# A minibinder at the loop and helices of an excisionase family protein

A histidine stands near the start of a helix in this target, an excisionase family DNA-binding protein from Bacteroidota. Just before it runs a loop of two valines and a serine, and nearby another helix presents arginine, threonine and leucine side chains.

The target sequence: MADGRTVQITSFSKEMSTQEAAELLVVSRSHLVKLLEMGKIPYRKVGAHRRVLLEDVRKYEITLRKIRKKTLDKLSREAQEIGLGY

The starting minibinder, 74 residues long: SIEEIIEKLERVVEISGSPTVKAALEKALAAGASVDDLMLAMDFMMQYLYRQGKYTPELRAIFNEADRLLEAEQ

Computed backbone of the complex, before any changes:
């Protein structure tokens, strides 16, 4: 069992703008900013700019991919259940 | 304005020719067409079109216009 100490992450922590993060996640910049305000993705402010870490964006991308996959699977099941076969 | 945002998203529906994209807009309208409703619909449309290989520069430009209008509503 790992000790309770903080594990030092020595990855390259690339910072990016909200526009860059939105493009990576394929969401609007407005939606990305809302995710930051909701606390879904960590960010910091540098003056008027918000900065996010690539690793945090990629972590949320995994969560978002699961949500989006579930939606597609649900739509496929519903089409089969009503017998359209399309 | 909300009306202008809806017009941009209707343009996306027309250009894409996608029943799924159309359904996303209709769902947002049925929910009351709030800023949040339209933002969620737009996110779904962008991701869906991206997965279909249909997230063209033309559609992206329209989404960017709608996004600016959403920012103005907030």
């Amino acid at each position: 069992m790992a000790d309770g100490r903080t594990v030092q992450i020595t990855s390259f922590s690339k910072e990016m703008s909200t526009q860059e993060a939105a493009e990576l996640l394929v969401v609007s910049r407005s939606h990305l900013v809302k995710l930051l305000e909701m606390g879904k993705i960590p960010y910091r402010k540098v003056g008027a700019h918000r900065r996010v870490l690539l690793e945090d964006v990629r972590k949320y991308e995994i969560t978002l991919r699961k949500i989006r996959k579930k939606t597609l699977d649900k739509l496929s099941r519903e089409a089969q259940e009503i017998g359209l076969g399309y | 304005s909300i009306e202008e945002i809806i017009e941009k998203l209707e343009r996306v529906v027309e250009i894409s020719g996608s029943p799924t994209v159309k359904a996303a807009l209709e769902k947002a309208l049925a929910a009351g067409a709030s800023v949040d409703d339209l933002m969620l619909a737009m996110d779904f449309m962008m991701q869906y079109l991206y997965r279909q290989g249909k997230y063209t520069p033309e559609l992206r430009a329209i989404f960017n216009e709608a996004d600016r209008l959403l920012e103005a509503e907030q």

Every structure and binding outcome here comes from computation, with no experiment behind it. Each round is compared with the parent sequence, the best design so far, and its mutations are carried forward only if they improve on it.

## The valine loop and the helix that follows

Round 1 combines M46W and R51E. The binder's Met46 lies against target Val26, Val27 and Ser28, while its Arg51 grazes target Leu72. Should the pair be adopted, the target is predicted to be held more weakly. No reliable binding arrangement emerges. Tryptophan may be too bulky for the loop, though the charge reversal could also be responsible.

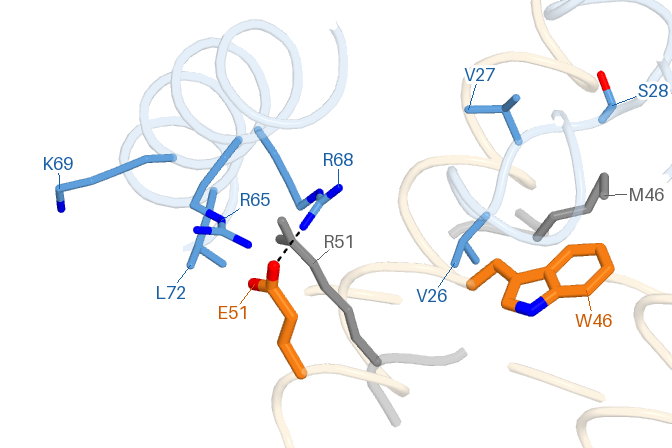
M46W and R51E near target Val26, Val27, Ser28 and Leu72, with old side chains gray, new ones orange and target residues blue. Dashes in these pictures mark polar contacts in a single prediction; a bond that most other predictions lack is treated as absent in the text.

Round 2 brings Y50T, D67T and L70H. Binder Tyr50 rests on target Val26, and binder Leu70 brushes target Ser30. Binder Asp67 sits against target Ser28 and hydrogen-bonds to Ser30 and the backbone of Arg29 and Ser30. This variant is expected to bind less avidly than the parent sequence, and its placement is uncertain. Aspartate suits the exposed backbone NH groups at a helix start, a role threonine may fill poorly.

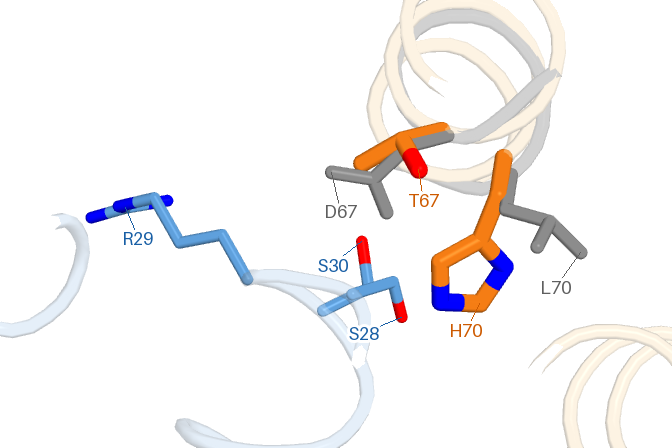
D67T and L70H, overlaid on the parent pose, beside target Ser28, Arg29 and Ser30.

Round 3 tries Q47K and R51K. Binder Gln47 touches and hydrogen-bonds to target Arg68, while binder Arg51 skims target Leu72. The lysines are predicted to leave the binder less able to bind. No dependable contacts can be read, but a positive charge at position 47 would plausibly repel that target arginine.

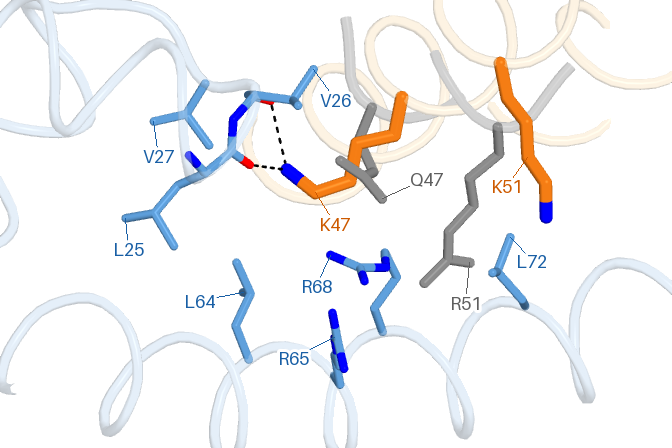
Q47K and R51K near target Val26, Arg65, Arg68 and Leu72.

Round 4 pairs L40F, at a position without steady target contact, with D67E, which lengthens the aspartate facing target Ser28 to Ser30. The modelled complex is less tight than the parent's and has no settled geometry. The extra methylene may push the carboxylate out of position, although the phenylalanine's effect cannot be separated.

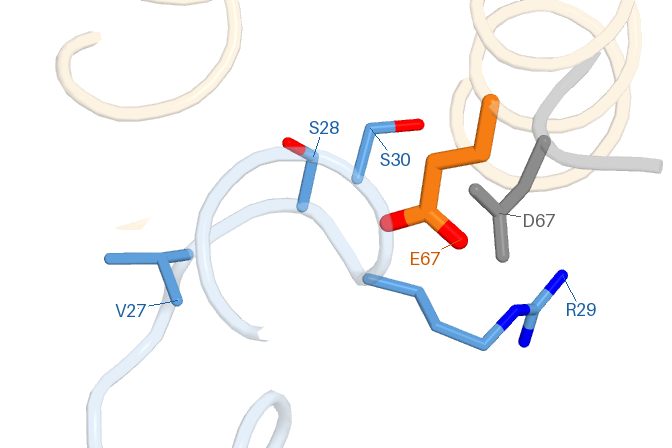
D67E beside target Val27, Ser28, Arg29 and Ser30.

Round 5 introduces M42K and E71L. Binder Met42 scarcely reaches target Ser28, and binder Glu71 forms a salt bridge with target Arg29. With both adopted, a weaker hold is expected. The binder cannot be placed confidently, perhaps because losing an acid and gaining a base both work against this positively charged surface.

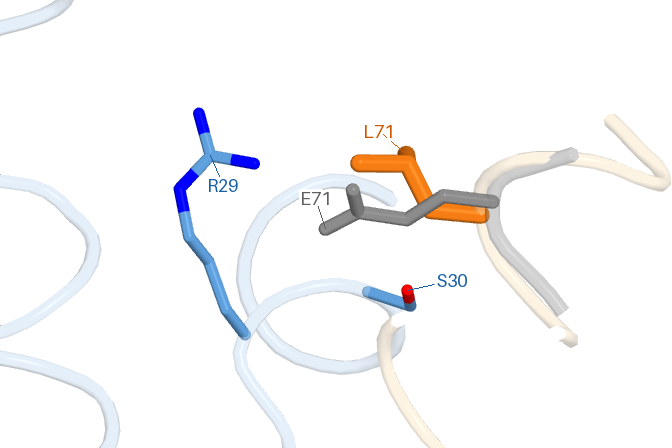
E71L, overlaid on the parent pose, beside target Arg29 and Ser30.

In round 6, Y50K replaces the ring on target Val26, and D67S replaces the carboxylate at target Arg29 and Ser30. The variant is predicted to bind less avidly, with no clear docking position. Serine may be too short, and too weak an acceptor, to stand in for aspartate, while lysine probably covers the valine poorly.

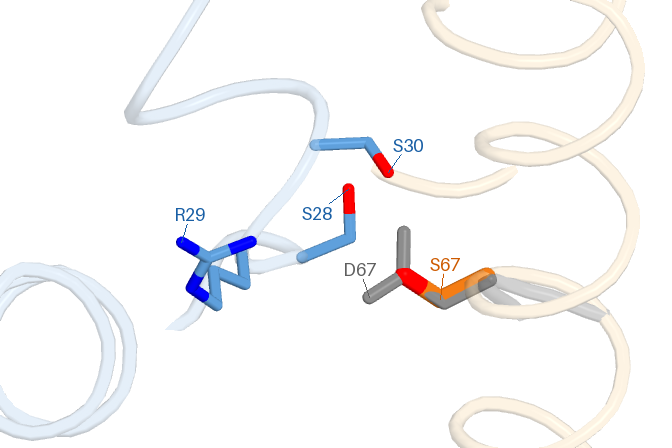
D67S, overlaid on the parent pose, beside target Ser28, Arg29 and Ser30.

## Between the target's His31 and Arg68

Round 7 makes D43E and Q74R. Binder Asp43 touches and hydrogen-bonds to target His31 and forms a salt bridge with target Arg68, while binder Gln74 grazes target Ser30. By prediction, the binder remains about as able to bind. Glu43 stays against the histidine but exchanges its former polar contacts for hydrogen bonds to target Ser28, and binder Arg74 approaches the like charge of target Lys34. These and other gains and losses seem to cancel, and the parent sequence stands.

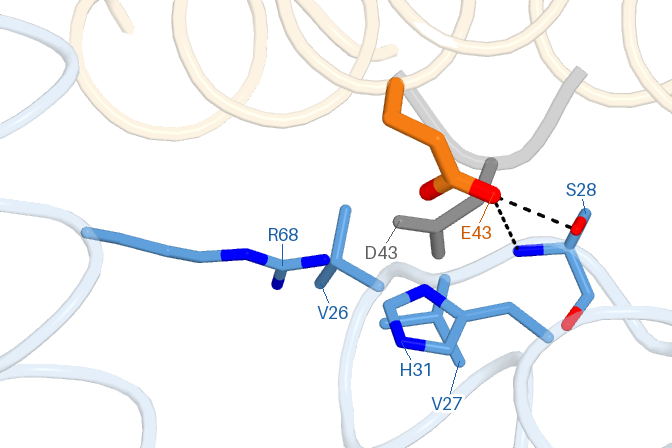
D43E among target Val27, Ser28, His31 and Arg68.

Round 8 applies D43N to the same aspartate and Q47M to the glutamine bonded to target Arg68. The computed complex is tighter than the parent's, and both mutations are kept. Asn43 nestles against target Val27 and His31 and hydrogen-bonds to the Ser28 backbone. Met47 lies on target Val26 and Arg68, and binder Asp67 gains a hydrogen bond to target Ser28. Close packing and backbone recognition may be worth more here than polar links to an exposed arginine.

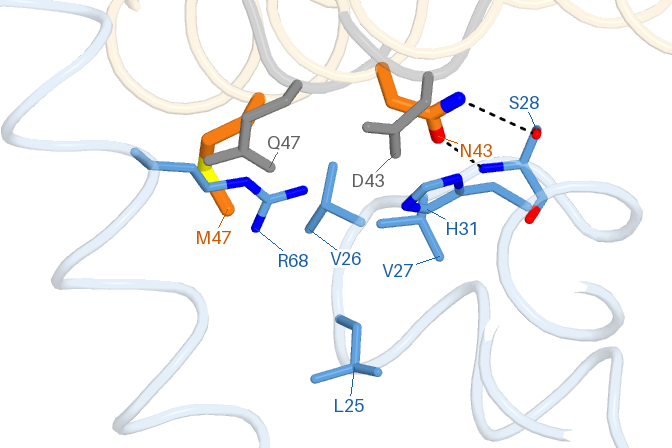
D43N and Q47M among target Val26, Val27, Ser28, His31 and Arg68.

Round 9 tests A24K, at an alanine just reaching target Leu75, and N43E, at the asparagine bonded to target Ser28. Should they be adopted, the predicted hold is far weaker, with no trustworthy pose. Glutamate is tolerated in round 7, so the cost may reflect the changed parent sequence or the added lysine.

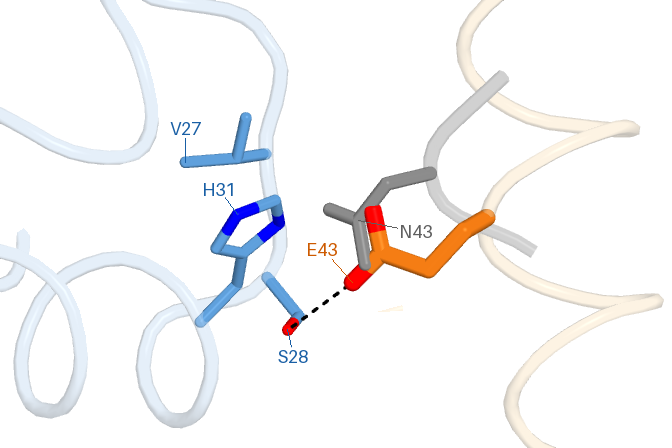
N43E beside target Val27, Ser28 and His31.

Round 10 combines N43Y and F44V. Binder Asn43 adjoins target Val27, Ser28 and His31, while binder Phe44 covers target Thr71, Leu72 and Leu75. The variant is expected to bind far less avidly, and its contacts are unresolved. Tyrosine may crowd the loop, and valine may fall short of the leucines.

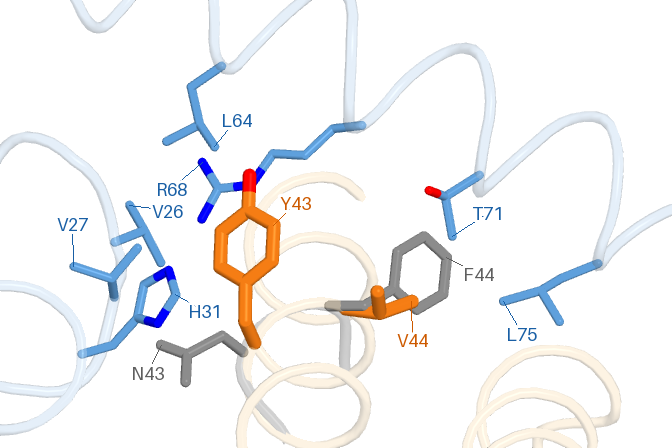
N43Y and F44V, overlaid on the parent pose, near target Val27, His31, Thr71 and Leu75.

Round 11 makes M39D and D67E. Binder Met39 leans on target His31, and binder Asp67 hydrogen-bonds to target Ser28 and Ser30. The pair is predicted to leave the binder much less able to bind. As in round 4, a variant with Glu67 finds no reliable placement, though losing the nonpolar cover over the histidine could also matter.

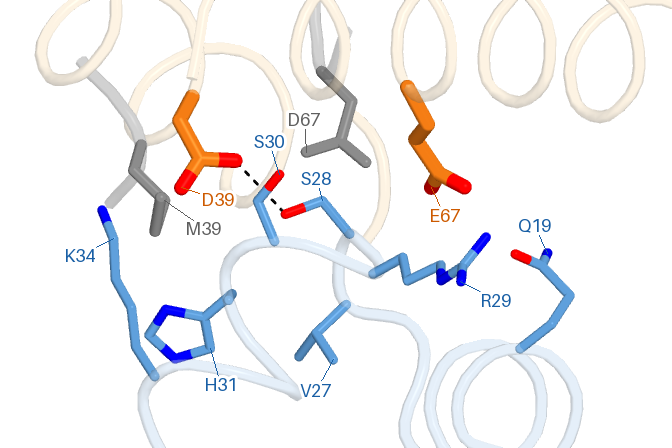
M39D and D67E near target Ser28, Ser30, His31 and Lys34.

## The helical face around the target's Leu72

Round 12 brings A24G and R51F. Binder Ala24 grazes target Leu75, and binder Arg51 now sits near the like charge of target Arg65. The modelled complex is far tighter, and this variant becomes the parent sequence. The binder shifts: Phe51 settles on target Leu72, Gly24 makes no steady contact, and binder Thr20 and Met47 reach target Leu75 and Thr71, respectively. Binder Lys27 also moves away from target Lys74. Reduced repulsion and new packing plausibly outweigh some packing lost at binder Phe44 and Met46, but neither mutation is tested alone.

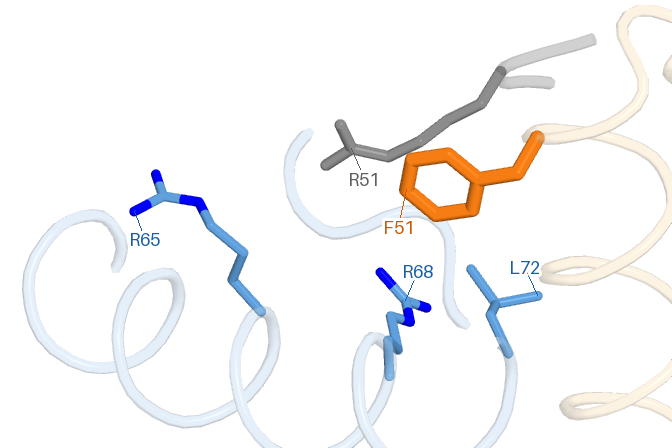
R51F beside target Arg65, Arg68 and Leu72.

Round 13 tries L40D and M47Q. Binder Leu40 has no steady partner, whereas binder Met47 spans target Arg68, Thr71 and Leu72. With these adopted, the target is expected to be held far more weakly. The pose moves, and Gln47 hydrogen-bonds to target Arg68 and the Val26 backbone but leaves Thr71 and Leu72. Those bonds may not repay the lost nonpolar contact, and Asp40 could unsettle the binder's own helix.

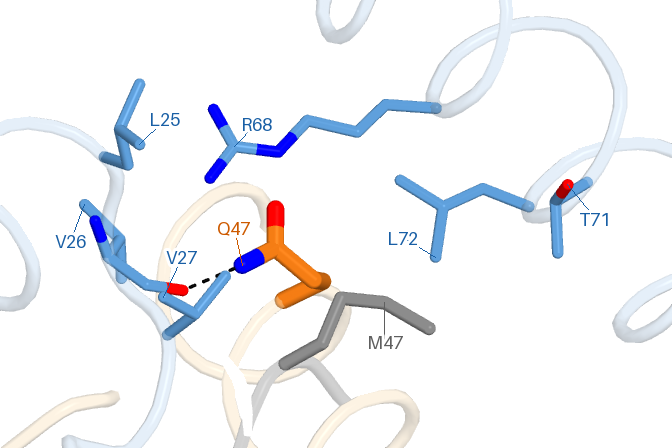
M47Q among target Val26, Arg68, Thr71 and Leu72.

Round 14 introduces D36E, M42I and F51N. The old binder residues, in that order, form a salt bridge with target Lys34, graze Ser28 and rest on Leu72. The trio is predicted to leave the binder better able to bind, and all are retained. Asn51 still lies on target Leu72, so a ring appears unnecessary there, while Glu36 and Ile42 only skim the target. The contacts do not explain the gain.

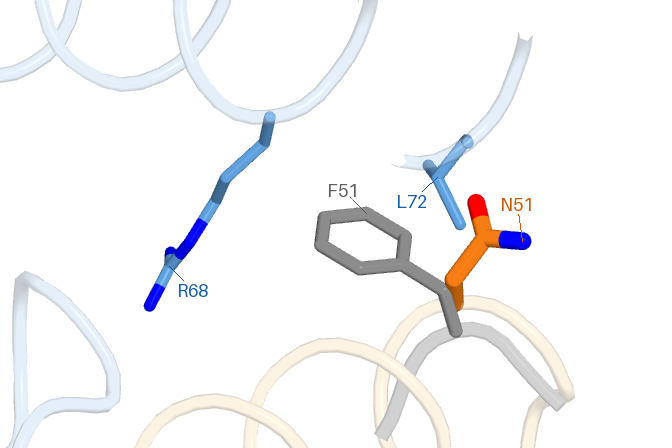
F51N beside target Arg68 and Leu72.

## The polar contacts around the target's Ser28

Round 15 pairs N43D with N51Q. Binder Asn43 touches target Val27 and His31 and hydrogen-bonds to both backbone and side chain of Ser28, while binder Asn51 meets target Leu72. The computed complex is far less tight than the parent's. Asp43 keeps the backbone bond and bonds to target His31, but loses Val27 and the serine side chain. Gln51 hardly reaches the leucine. Either loss of fit could contribute.

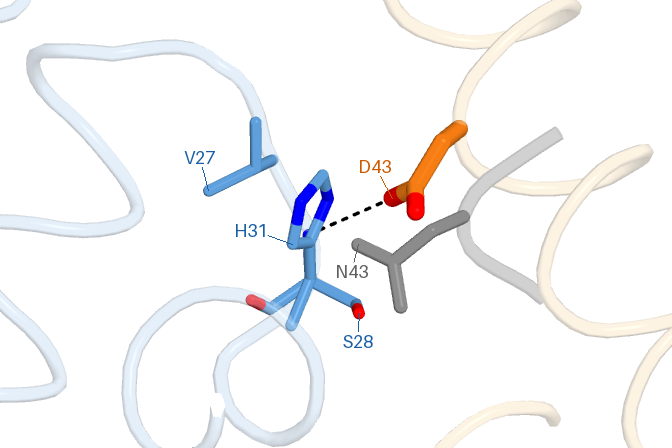
N43D beside target Val27, Ser28 and His31.

In round 16, F44L alters the ring on target Leu75, and E71D shortens the acid paired with target Arg29. Should both be adopted, a far weaker hold is predicted. Each new side chain only brushes the target, the salt bridge disappears, and binder Asn43 slips off target Val27. Reach probably matters at one or both positions.

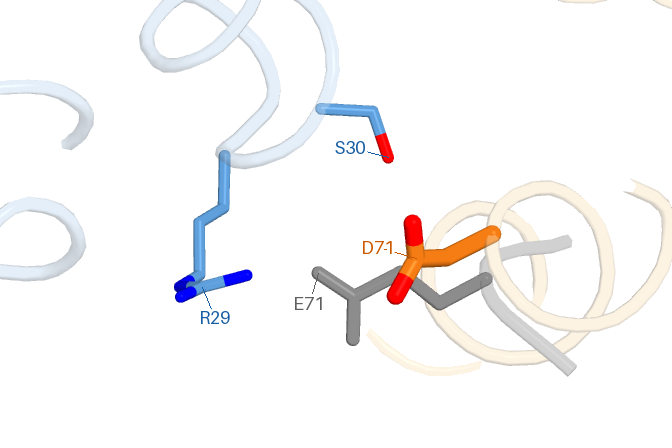
E71D beside target Arg29 and Ser30.

Round 17 makes A33G, E36K and D67N. Binder Ala33 has no steady contact, binder Glu36 grazes target Lys34, and binder Asp67 bonds to target Arg29 and Ser30. The variant is expected to bind far less avidly and has no well-defined pose. The helix start may need a charged acceptor, and the new lysine may repel target Lys34.

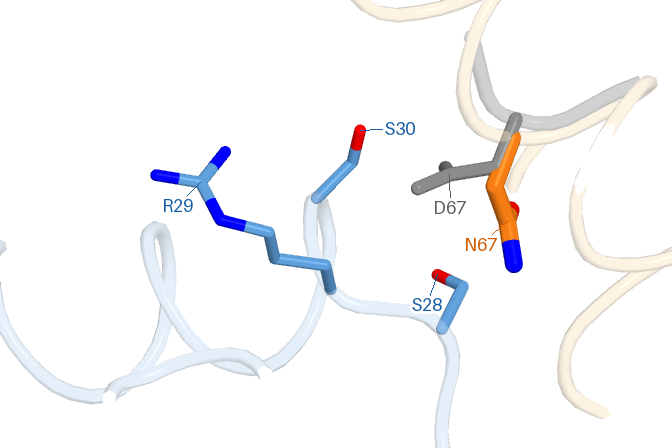
D67N, overlaid on the parent pose, beside target Ser28, Arg29 and Ser30.

Round 18 tests N43H, at the amide bonded to target Ser28, and Y55W, at a loop tyrosine resting on target Val26. By prediction, these leave the binder far less able to bind. Its position is uncertain, but either larger side chain could crowd the target loop.

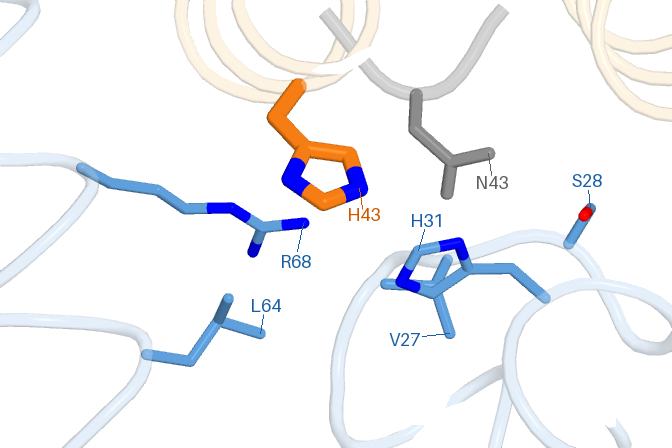
N43H among target Val27, Ser28, His31 and Arg68.

Round 19 combines E36Y, at the glutamate skimming target Lys34, with D67H, at the aspartate engaging target Ser28 to Ser30. The modelled complex is far less tight, and no convincing arrangement is found. Histidine probably matches neither the compact shape nor the charge of aspartate, though the tyrosine may share the cost.

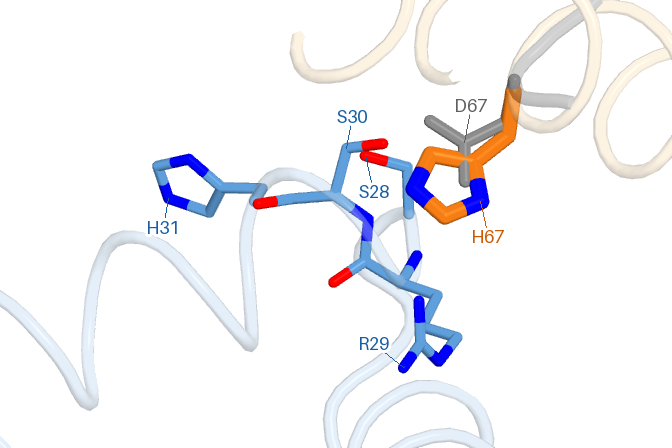
D67H, overlaid on the parent pose, beside target Ser28, Arg29, Ser30 and His31.

## The interface as a whole

The best design comes from round 14 and is predicted to bind far better than the starting one. It carries A24G, D36E, M42I, D43N, Q47M and R51N.

Its sequence: SIEEIIEKLERVVEISGSPTVKAGLEKALAAGASVEDLMLAINFMMMYLYNQGKYTPELRAIFNEADRLLEAEQ

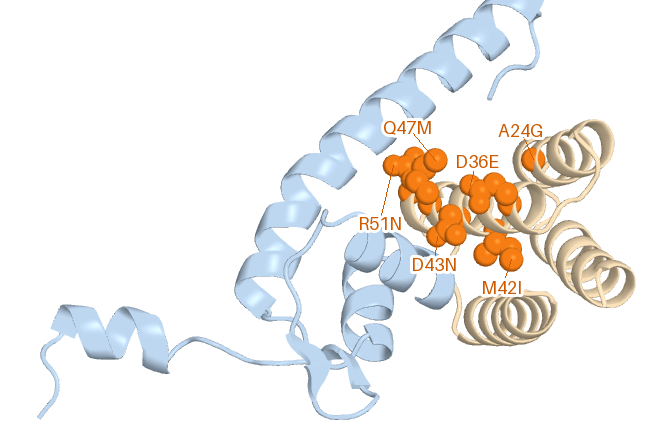
The final complex, with the target pale blue, the binder pale orange and side chains that differ from the start as orange spheres.

The predictions favor compact polar side chains where the target's loop meets its helix: binder Asp67 at the backbone of target Arg29 and Ser30, and binder Asn43 among target Val27, Ser28 and His31. Every variant replacing Asp67 fares worse, although each also carries other mutations. Beside it, they favor a glutamate at binder position 71, long enough to pair with target Arg29.

Around these, the predictions favor nonpolar cover. On the binder, Met39 lies over target His31, Met46 over the loop, and Tyr50 and Tyr55 over target Val26. Binder Phe44 and Met47 cover the target's helical face from Arg68 to Leu75, and position 51 does best with a neutral residue that fits against target Leu72. The predictions discourage positive charge near the target's arginines and lysines, bulkier rings against its loop, and shorter or more polar replacements for the residues that supply this cover.